# Fitting a nanobody to a DUF4129 domain

The surface this nanobody covers is a patch of helices and loops where exposed aromatic rings lie among charged side chains. It belongs to the target, a DUF4129 domain-containing protein from a Chloroflexota bacterium. Nothing here is measured: every structure and every effect on binding is a model's prediction.

Target: MAASPIGSFPSQVGAAQLVWLIRAAAEGEISPQDFVKSFRDVHEVNEAAGRIRYDSREQARLVWDVLWELEYYSPDPSKEENPEDWNSLETVMKTVKRSAAKLAELQK

Starting nanobody: QVQLVESGGGLVQAGGSLRLSCAASGSISGIHRMGWYRQAPGKQRELVAAIRSDGAIRYADSVKGRFTLSRDNAKNTVYLQMNSLKPEDTAVYYCNVDDLESYWGQGTQVTVSS

In silico complex, binder last:
């Protein structure tokens, strides 16, 4: 496996791991399905423990854009009570890629 | 640090209405998201309604059409208008604000009697 341009999964829990997951998914280093599962798991555990603090409001907004889409993510929106309210995986990944690009800009 | 002040809970008969409010104060320039969650005894906390800074609003399926979330940006306050209340809406309602970190209110009890 080629070395990741974004580094390895951070040991510092919370915001750093969420940012890494967004960037890793955008680079194709993890699958979209693995991203959704891992990102939700990391967010839920660390939010419950009070361990998520973002470096800036810009970073926070870019991560929350992804969380917003994921809150109403469905693997099959057509099977939901109100299909038009649910986001497909494609919609989530468009936001992931947009946030990743902007997060990379912040780290310059 | 953010402080949240919740109000408007109480006891109401089925079919009635309540209006919750949550004012956020402190160091909160650029709140990303404000909203309400609820937790009934023996159940997990669930989203009721949330509004993002760009005005996008989402509702839980169970409250859609009955509850209305609105925001006063000048006051950093969200309001939850709850109409056509059902006994199933009985819960502690928590205000939530997301900024550099998540902040939660102490909760306000809503009880809907049959």
């Amino acid at each position: 496996m080629a070395a990741s341009p974004i580094g390895s999964f951070p040991s510092q829990v919370g915001a750093a791991q969420l940012v890494w997951l967004i960037r890793a998914a955008a680079e194709g280093e993890i699958s979209p399905q693995d991203f959704v599962k891992s990102f939700r798991d990391v967010h839920e555990v660390n939010e419950a423990a009070g361990r998520i603090r973002y470096d800036s409001r810009e970073q926070a907004r870019l991560v929350w854009d992804v969380l917003w889409e994921l809150e109403y993510y469905s693997p099959d929106p057509s099977k939901e009570e109100n299909p038009e309210d649910w986001n497909s995986l494609e919609t989530v990944m468009k936001t992931v890629k947009r946030s990743a690009a902007k997060l990379a800009e912040l780290q310059k | 640090q953010v402080q949240l002040v919740e109000s408007g809970g109480g006891l109401v008969q089925a079919g009635g209405s309540l209006r919750l409010s949550c004012a956020a104060s402190g160091s909160i320039s650029g709140i990303h998201r404000m909203g309400w969650y609820r937790q009934a005894p023996g159940k997990q906390r669930e989203l009721v309604a949330a509004i993002r800074s760009d005005g996008a609003i989402r509702y839980a399926d169970s409250v859609k059409g009955r509850f209305t979330l609105s925001r006063d940006n000048a006051k950093n306050t969200v309001y939850l208008q709850m109409n056509s209340l059902k006994p199933e809406d009985t819960a502690v309602y928590y205000c939530n604000v997301d900024d550099l970190e998540s902040y939660w209110g102490q909760g306000t009890q809503v009880t809907v009697s049959s």

Numbering is sequential along each chain and follows no antibody scheme. Initially, the binder's CDR1 lies along the target helix from Arg57 to Glu71, CDR2 meets target Asp65, Trp68 and Tyr72, and CDR3 reaches target Glu47, Arg53, Tyr54, Ser56, Arg57 and Trp64. Each trial mutates the template, meaning the best design so far.

## Trial 1

Problem: Will the target be bound less tightly after Y59F?

Solution: No, about equally tightly in the prediction, so the template stays. This CDR2 residue hydrogen-bonds to target Tyr72 through its backbone, which Phe does too. The hydroxyl appears dispensable.

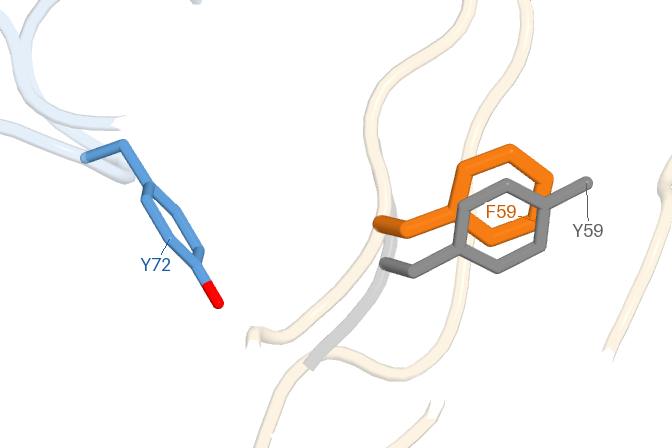
Y59F beside target Tyr72, with the old side chain gray, the new one orange and the target blue. These views use one predicted model apiece and draw its polar contacts as dashes; the text counts only contacts that most of the models share.

## Trial 2

Problem: True or false: relative to the template, R52L/R58D would favor binding.

Solution: False; it is predicted to disfavor binding strongly and is dropped. In CDR2, Arg52 forms a salt bridge with target Asp65 and rests on Trp68, while Arg58 hydrogen-bonds to the target's Trp68 backbone and lies against Trp68 and Tyr72. The variant cannot be placed reliably. Losing positive charge beside an acidic stretch is a plausible cause.

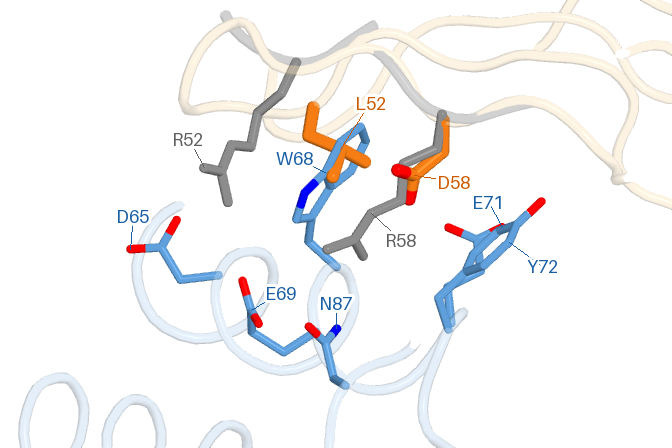
R52L/R58D laid onto the template's pose, with target Asp65, Trp68, Glu69, Glu71 and Tyr72.

## Trial 3

Problem: Does D98M/L100Q help or hurt?

Solution: It helps predicted binding and becomes the template. In CDR3, Met98 touches target Trp64 as Asp did, without the charge. Gln100 keeps leucine's contacts with target Ser56 and Arg57 and hydrogen-bonds to the Tyr54 backbone, though the main-chain pairing and packing with Tyr54 go. Binder Glu101 gains a salt bridge to target Arg51. Neither mutation can be credited alone.

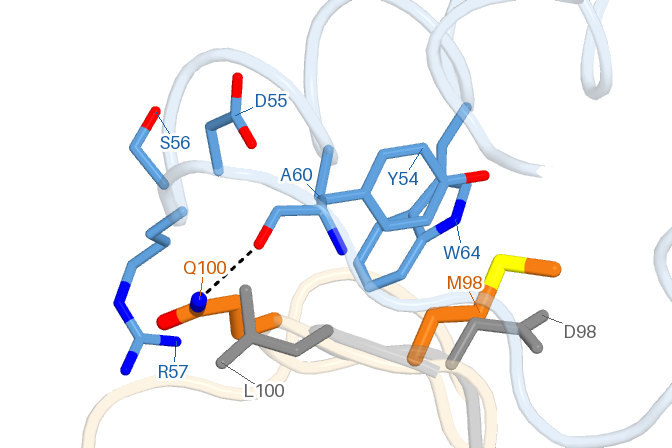
D98M/L100Q with target Tyr54, Ser56, Arg57 and Trp64.

## Trial 4

Problem: Can I order Y59S/Q100W without worrying about losing binding?

Solution: No, binding is expected to drop, so the template stays. Binder Tyr59 and Gln100 hydrogen-bond to target Tyr72 and Tyr54 respectively. A bulky Trp might crowd the Tyr54 loop, but the variant's pose is uncertain and either mutation could be responsible.

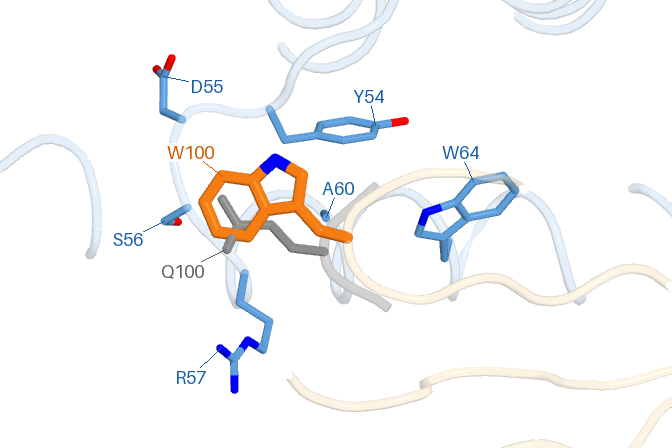
Q100W with target Tyr54, Asp55, Ser56 and Arg57.

## Trial 5

Problem: Will the target be bound less tightly after M98N?

Solution: No, more tightly by prediction, and Asn98 is carried forward. Like Met, it sits against target Trp64. Nearby, binder Gln100 gains main-chain pairing and packing with target Tyr54, although binder Ala56 eases off target Trp68. A shorter, polar side chain may let CDR3 settle better.

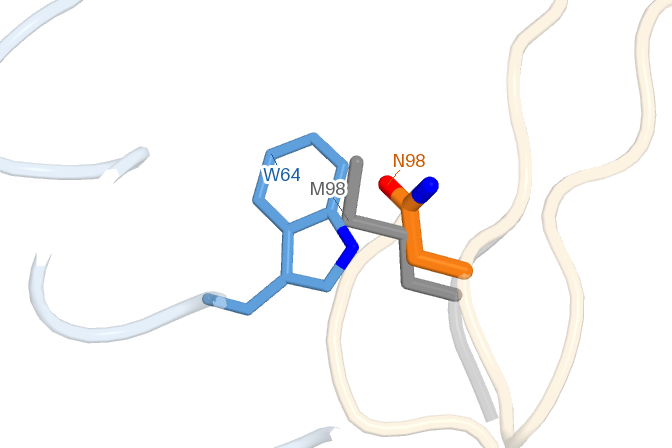
M98N beside target Trp64.

## Trial 6

Problem: True or false: relative to the template, R52K/Y59D would favor binding.

Solution: False; modelled binding is much weaker, and the pair is dropped. Binder Lys52 still pairs with target Asp65 and touches Trp68, and binder Asp59 keeps the backbone bond to target Tyr72. The contacts do not explain the loss.

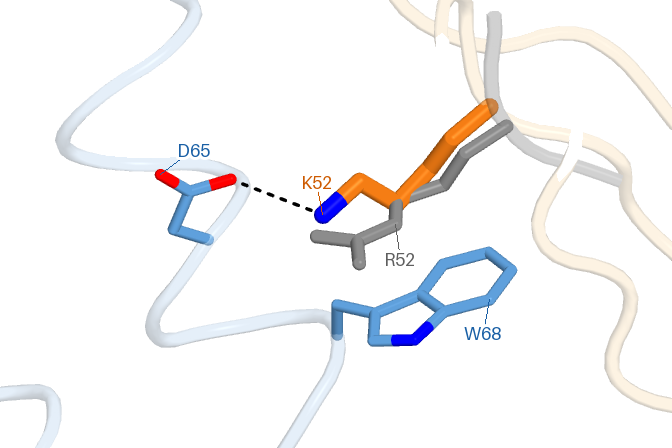
R52K with target Asp65 and Trp68.

## Trial 7

Problem: Does I51V help or hurt?

Solution: Neither, as predicted, and the template stays. Ile and the smaller Val both only graze target Trp68 from CDR2. Binder Gln100 loses its main-chain pairing with target Tyr54 at no evident cost.

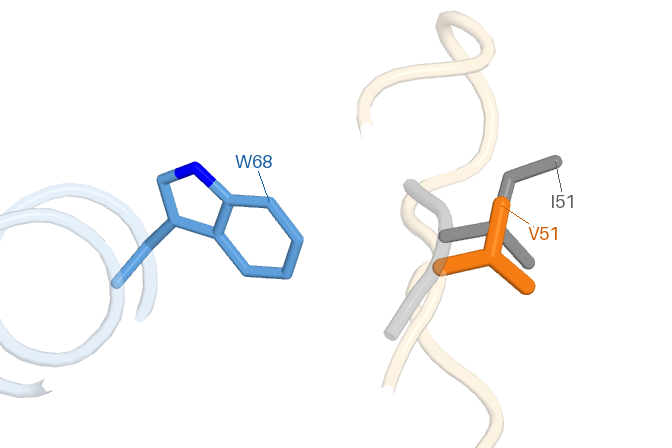
I51V near target Trp68.

## Trial 8

Problem: Can I order A56N without worrying about losing binding?

Solution: Yes, predicted binding holds steady, though the template keeps Ala. The longer Asn reaches from CDR2 onto target Trp68, which Ala hardly meets, and binder His32 gains a hydrogen bond to the target's Arg57 backbone. Added contacts need not improve a design.

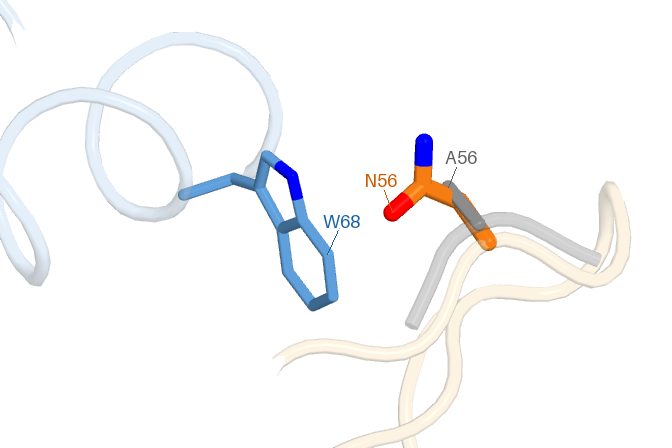
A56N beside target Trp68.

## Trial 9

Problem: Will the target be bound less tightly after I51L?

Solution: No, about equally tightly in the model, so Ile remains. Leu also sits at the fringe of target Trp68, while binder Ala56 closes onto that ring. Position 51 seems to tolerate similar aliphatic residues.

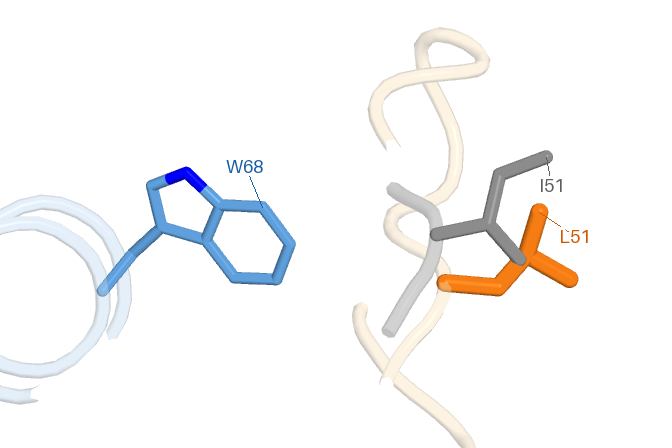
I51L near target Trp68.

## Trial 10

Problem: True or false: relative to the template, H32P would favor binding.

Solution: True; the predicted gain is large, and this becomes the template. In CDR1, His32 leans on target Arg61 and Trp64, whereas Pro nestles against Arg57, Ala60 and Arg61. The binder's Ser29 backbone now bonds to target Arg57, and binder Arg58 gains a salt bridge to target Glu71. Hydrogen bonds from binder Tyr37 and Trp104 are lost. Proline restricts the backbone and may hold CDR1 in a shape that fits the helix.

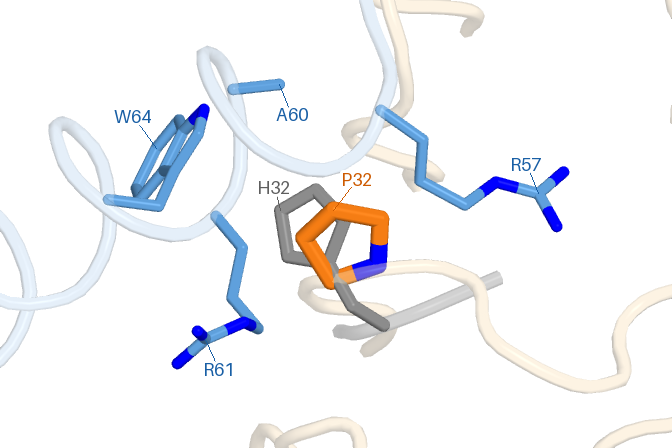
H32P with target Arg57, Ala60, Arg61 and Trp64.

## Trial 11

Problem: Does I31Q/A50M help or hurt?

Solution: It hurts predicted binding badly and is dropped. Ile31 in CDR1 only brushes target Arg57, while Ala50 in CDR2 sits directly against target Trp68. Met may be too large there, or Gln may unsettle CDR1. With no dependable pose, both remain guesses.

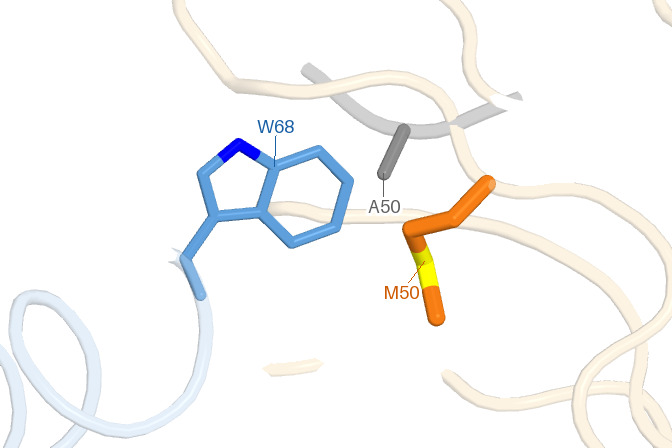
A50M beside target Trp68.

## Trial 12

Problem: Can I order S53Y without worrying about losing binding?

Solution: Yes, binding is expected to hold steady; the template stays. Ser53 in CDR2 scarcely reaches target Arg61, whereas Tyr lies against it and hydrogen-bonds to target Asp65. The contacts leave unclear why this brings no gain.

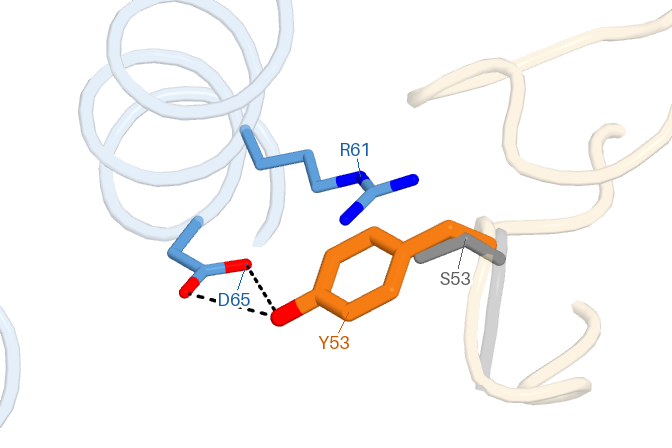
S53Y with target Arg61 and Asp65.

## Trial 13

Problem: Will the target be bound less tightly after I57L?

Solution: No, computed binding is about equally tight, and Ile stays. Either isomer at this CDR2 position only skims target Trp68, and the other contacts are unchanged.

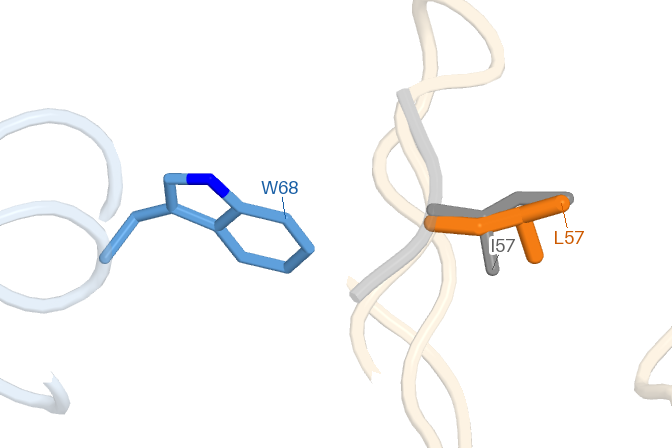
I57L near target Trp68.

## Trial 14

Problem: True or false: relative to the template, N98L would favor binding.

Solution: False; it is predicted to disfavor binding, so Asn stays. Leu still meets target Trp64, but binder Arg33 loses contact with target Trp68. Asn outperforms both Met and Leu, suggesting that this site prefers a compact polar group despite its aromatic neighbor.

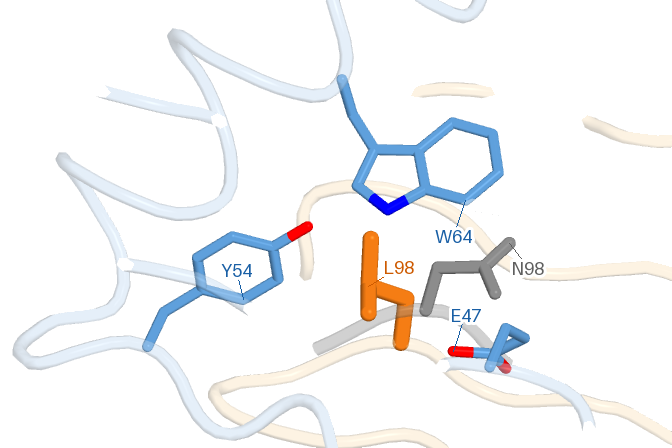
N98L with target Glu47, Tyr54 and Trp64.

## Trial 15

Problem: Does R33Y help or hurt?

Solution: It hurts greatly in the prediction and is dropped. Arg33 in CDR1 lies across target Trp64 and Trp68 and forms a salt bridge with Glu71. Tyr keeps the ring contacts and hydrogen-bonds to target Asp65, but carries no charge. Binder Arg58 also loses its bridge to Glu71, so charge pairing there probably matters.

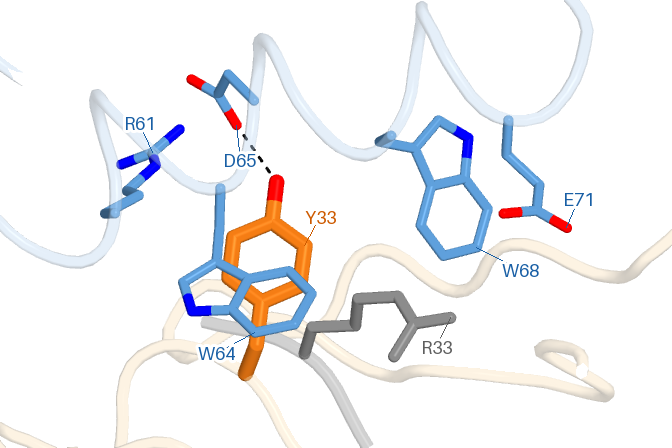
R33Y with target Trp64, Asp65, Trp68 and Glu71.

## Trial 16

Problem: Can I order P32Y/Q100Y without worrying about losing binding?

Solution: No, predicted binding drops, and the template stays. Binder Tyr32 hydrogen-bonds to target Asp65 but leaves proline's seat on Arg57 and Ala60. Binder Tyr100 touches target Arg57 and gives up the bonds to Tyr54. The salt bridges of binder Arg52 and Arg58 also vanish. Either large ring may be shifting the interface.

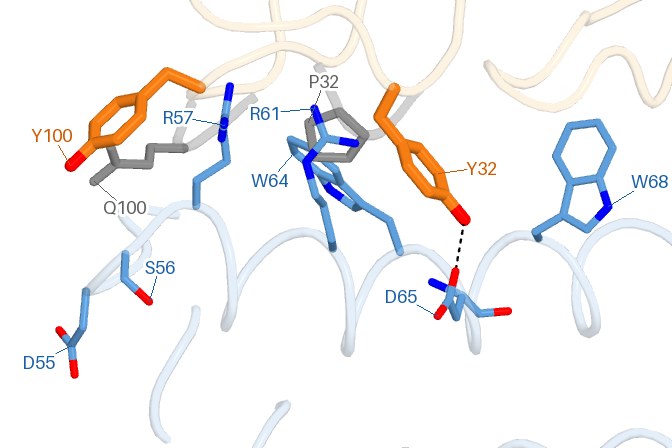
P32Y/Q100Y with target Arg57, Arg61, Trp64 and Asp65.

## Trial 17

Problem: Will the target be bound less tightly after R33P?

Solution: Yes, far less tightly by prediction, so Arg stays. No trustworthy pose emerges. Proline lacks the charge to pair with target Glu71 and probably the reach to span Trp64 and Trp68. It may also distort CDR1.

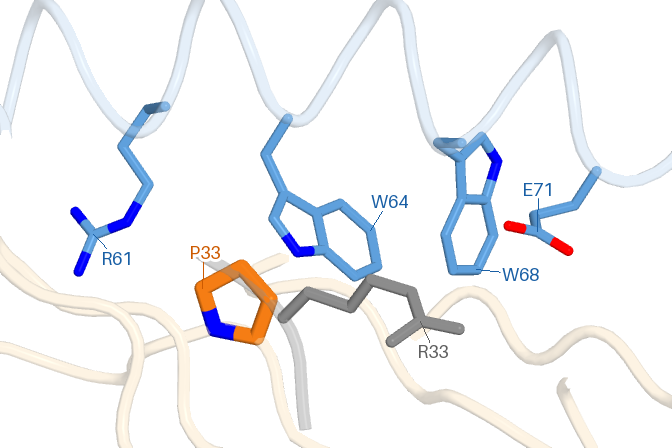
R33P with target Arg61, Trp64, Trp68 and Glu71.

## Trial 18

Problem: True or false: relative to the template, S53T would favor binding.

Solution: False; modelled binding is essentially unaffected, and Ser stays. Thr adds a methyl group but, like Ser, makes only glancing contact with target Arg61.

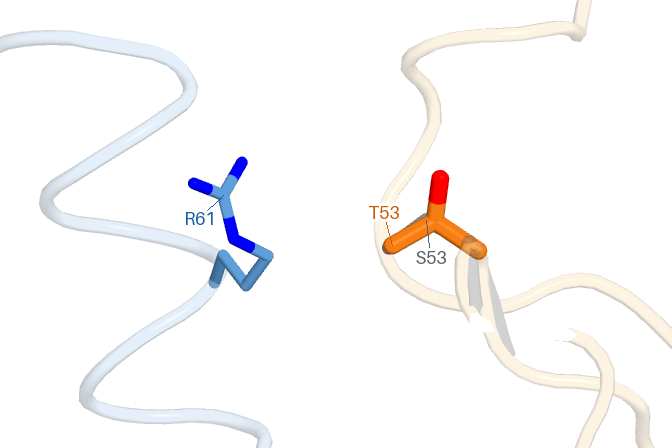
S53T near target Arg61.

## Trial 19

Problem: Does S29Y/I57Y help or hurt?

Solution: It hurts predicted binding severely and is dropped. In CDR1, Tyr29 rests against target Arg57 but loses the backbone hydrogen bond that Ser makes to it. In CDR2, Tyr57 finds no stable contact, where Ile grazes target Trp68. The lost bond may contribute, but neither mutation is tested alone.

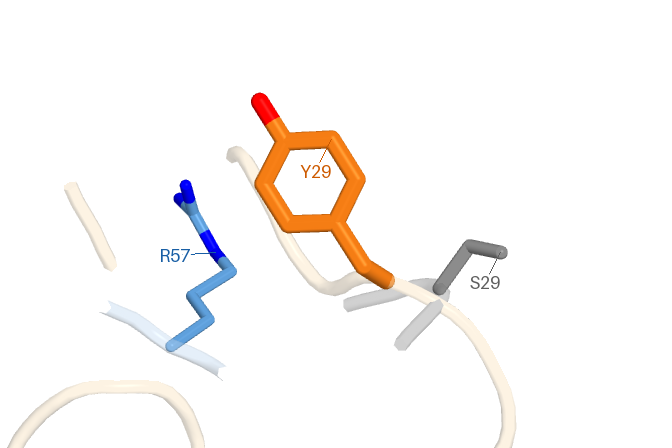
S29Y beside target Arg57.

## What this target wants from a binder

The best design comes from trial 10 and carries H32P/D98N/L100Q. Its predicted binding is far better than the starting nanobody's, and its interface is modelled with confidence.

Final nanobody: QVQLVESGGGLVQAGGSLRLSCAASGSISGIPRMGWYRQAPGKQRELVAAIRSDGAIRYADSVKGRFTLSRDNAKNTVYLQMNSLKPEDTAVYYCNVNDQESYWGQGTQVTVSS

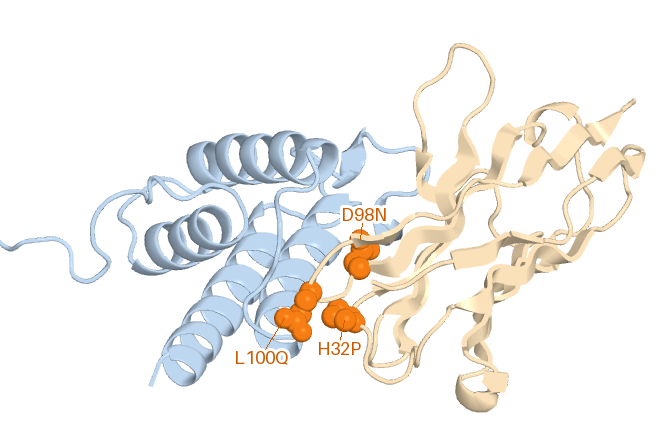
The final complex, with the target pale blue, the binder pale orange and the H32P/D98N/L100Q side chains as orange spheres.

The predictions favor arginines at binder positions 33, 52 and 58, whose long side chains lie against target Trp68 while their charges pair with Asp65 or Glu71. The evidence is firmest for Arg33, since the others change only in double mutants.

In CDR1 they favor a compact, rigid Pro32 against the target helix, with the Ser29 backbone bonded to target Arg57. In CDR3 they favor a small, polar Asn98 beside target Trp64. The best design also has Gln100 bonded to the target's Tyr54 backbone, though its separate benefit is untested. Binder Asp99, Glu101 and Lys64, never mutated, form salt bridges with target Arg57, Arg53 and Asp85 respectively.

The single mutations tried at binder positions 51, 53, 56, 57 and 59 make little predicted difference. The predictions argue against replacing Arg33 or putting Met or Leu at position 98. Less certainly, because these changes come in pairs, they also disfavor bulky residues at positions 29, 32, 50 and 100 and acidic ones at 58 and 59.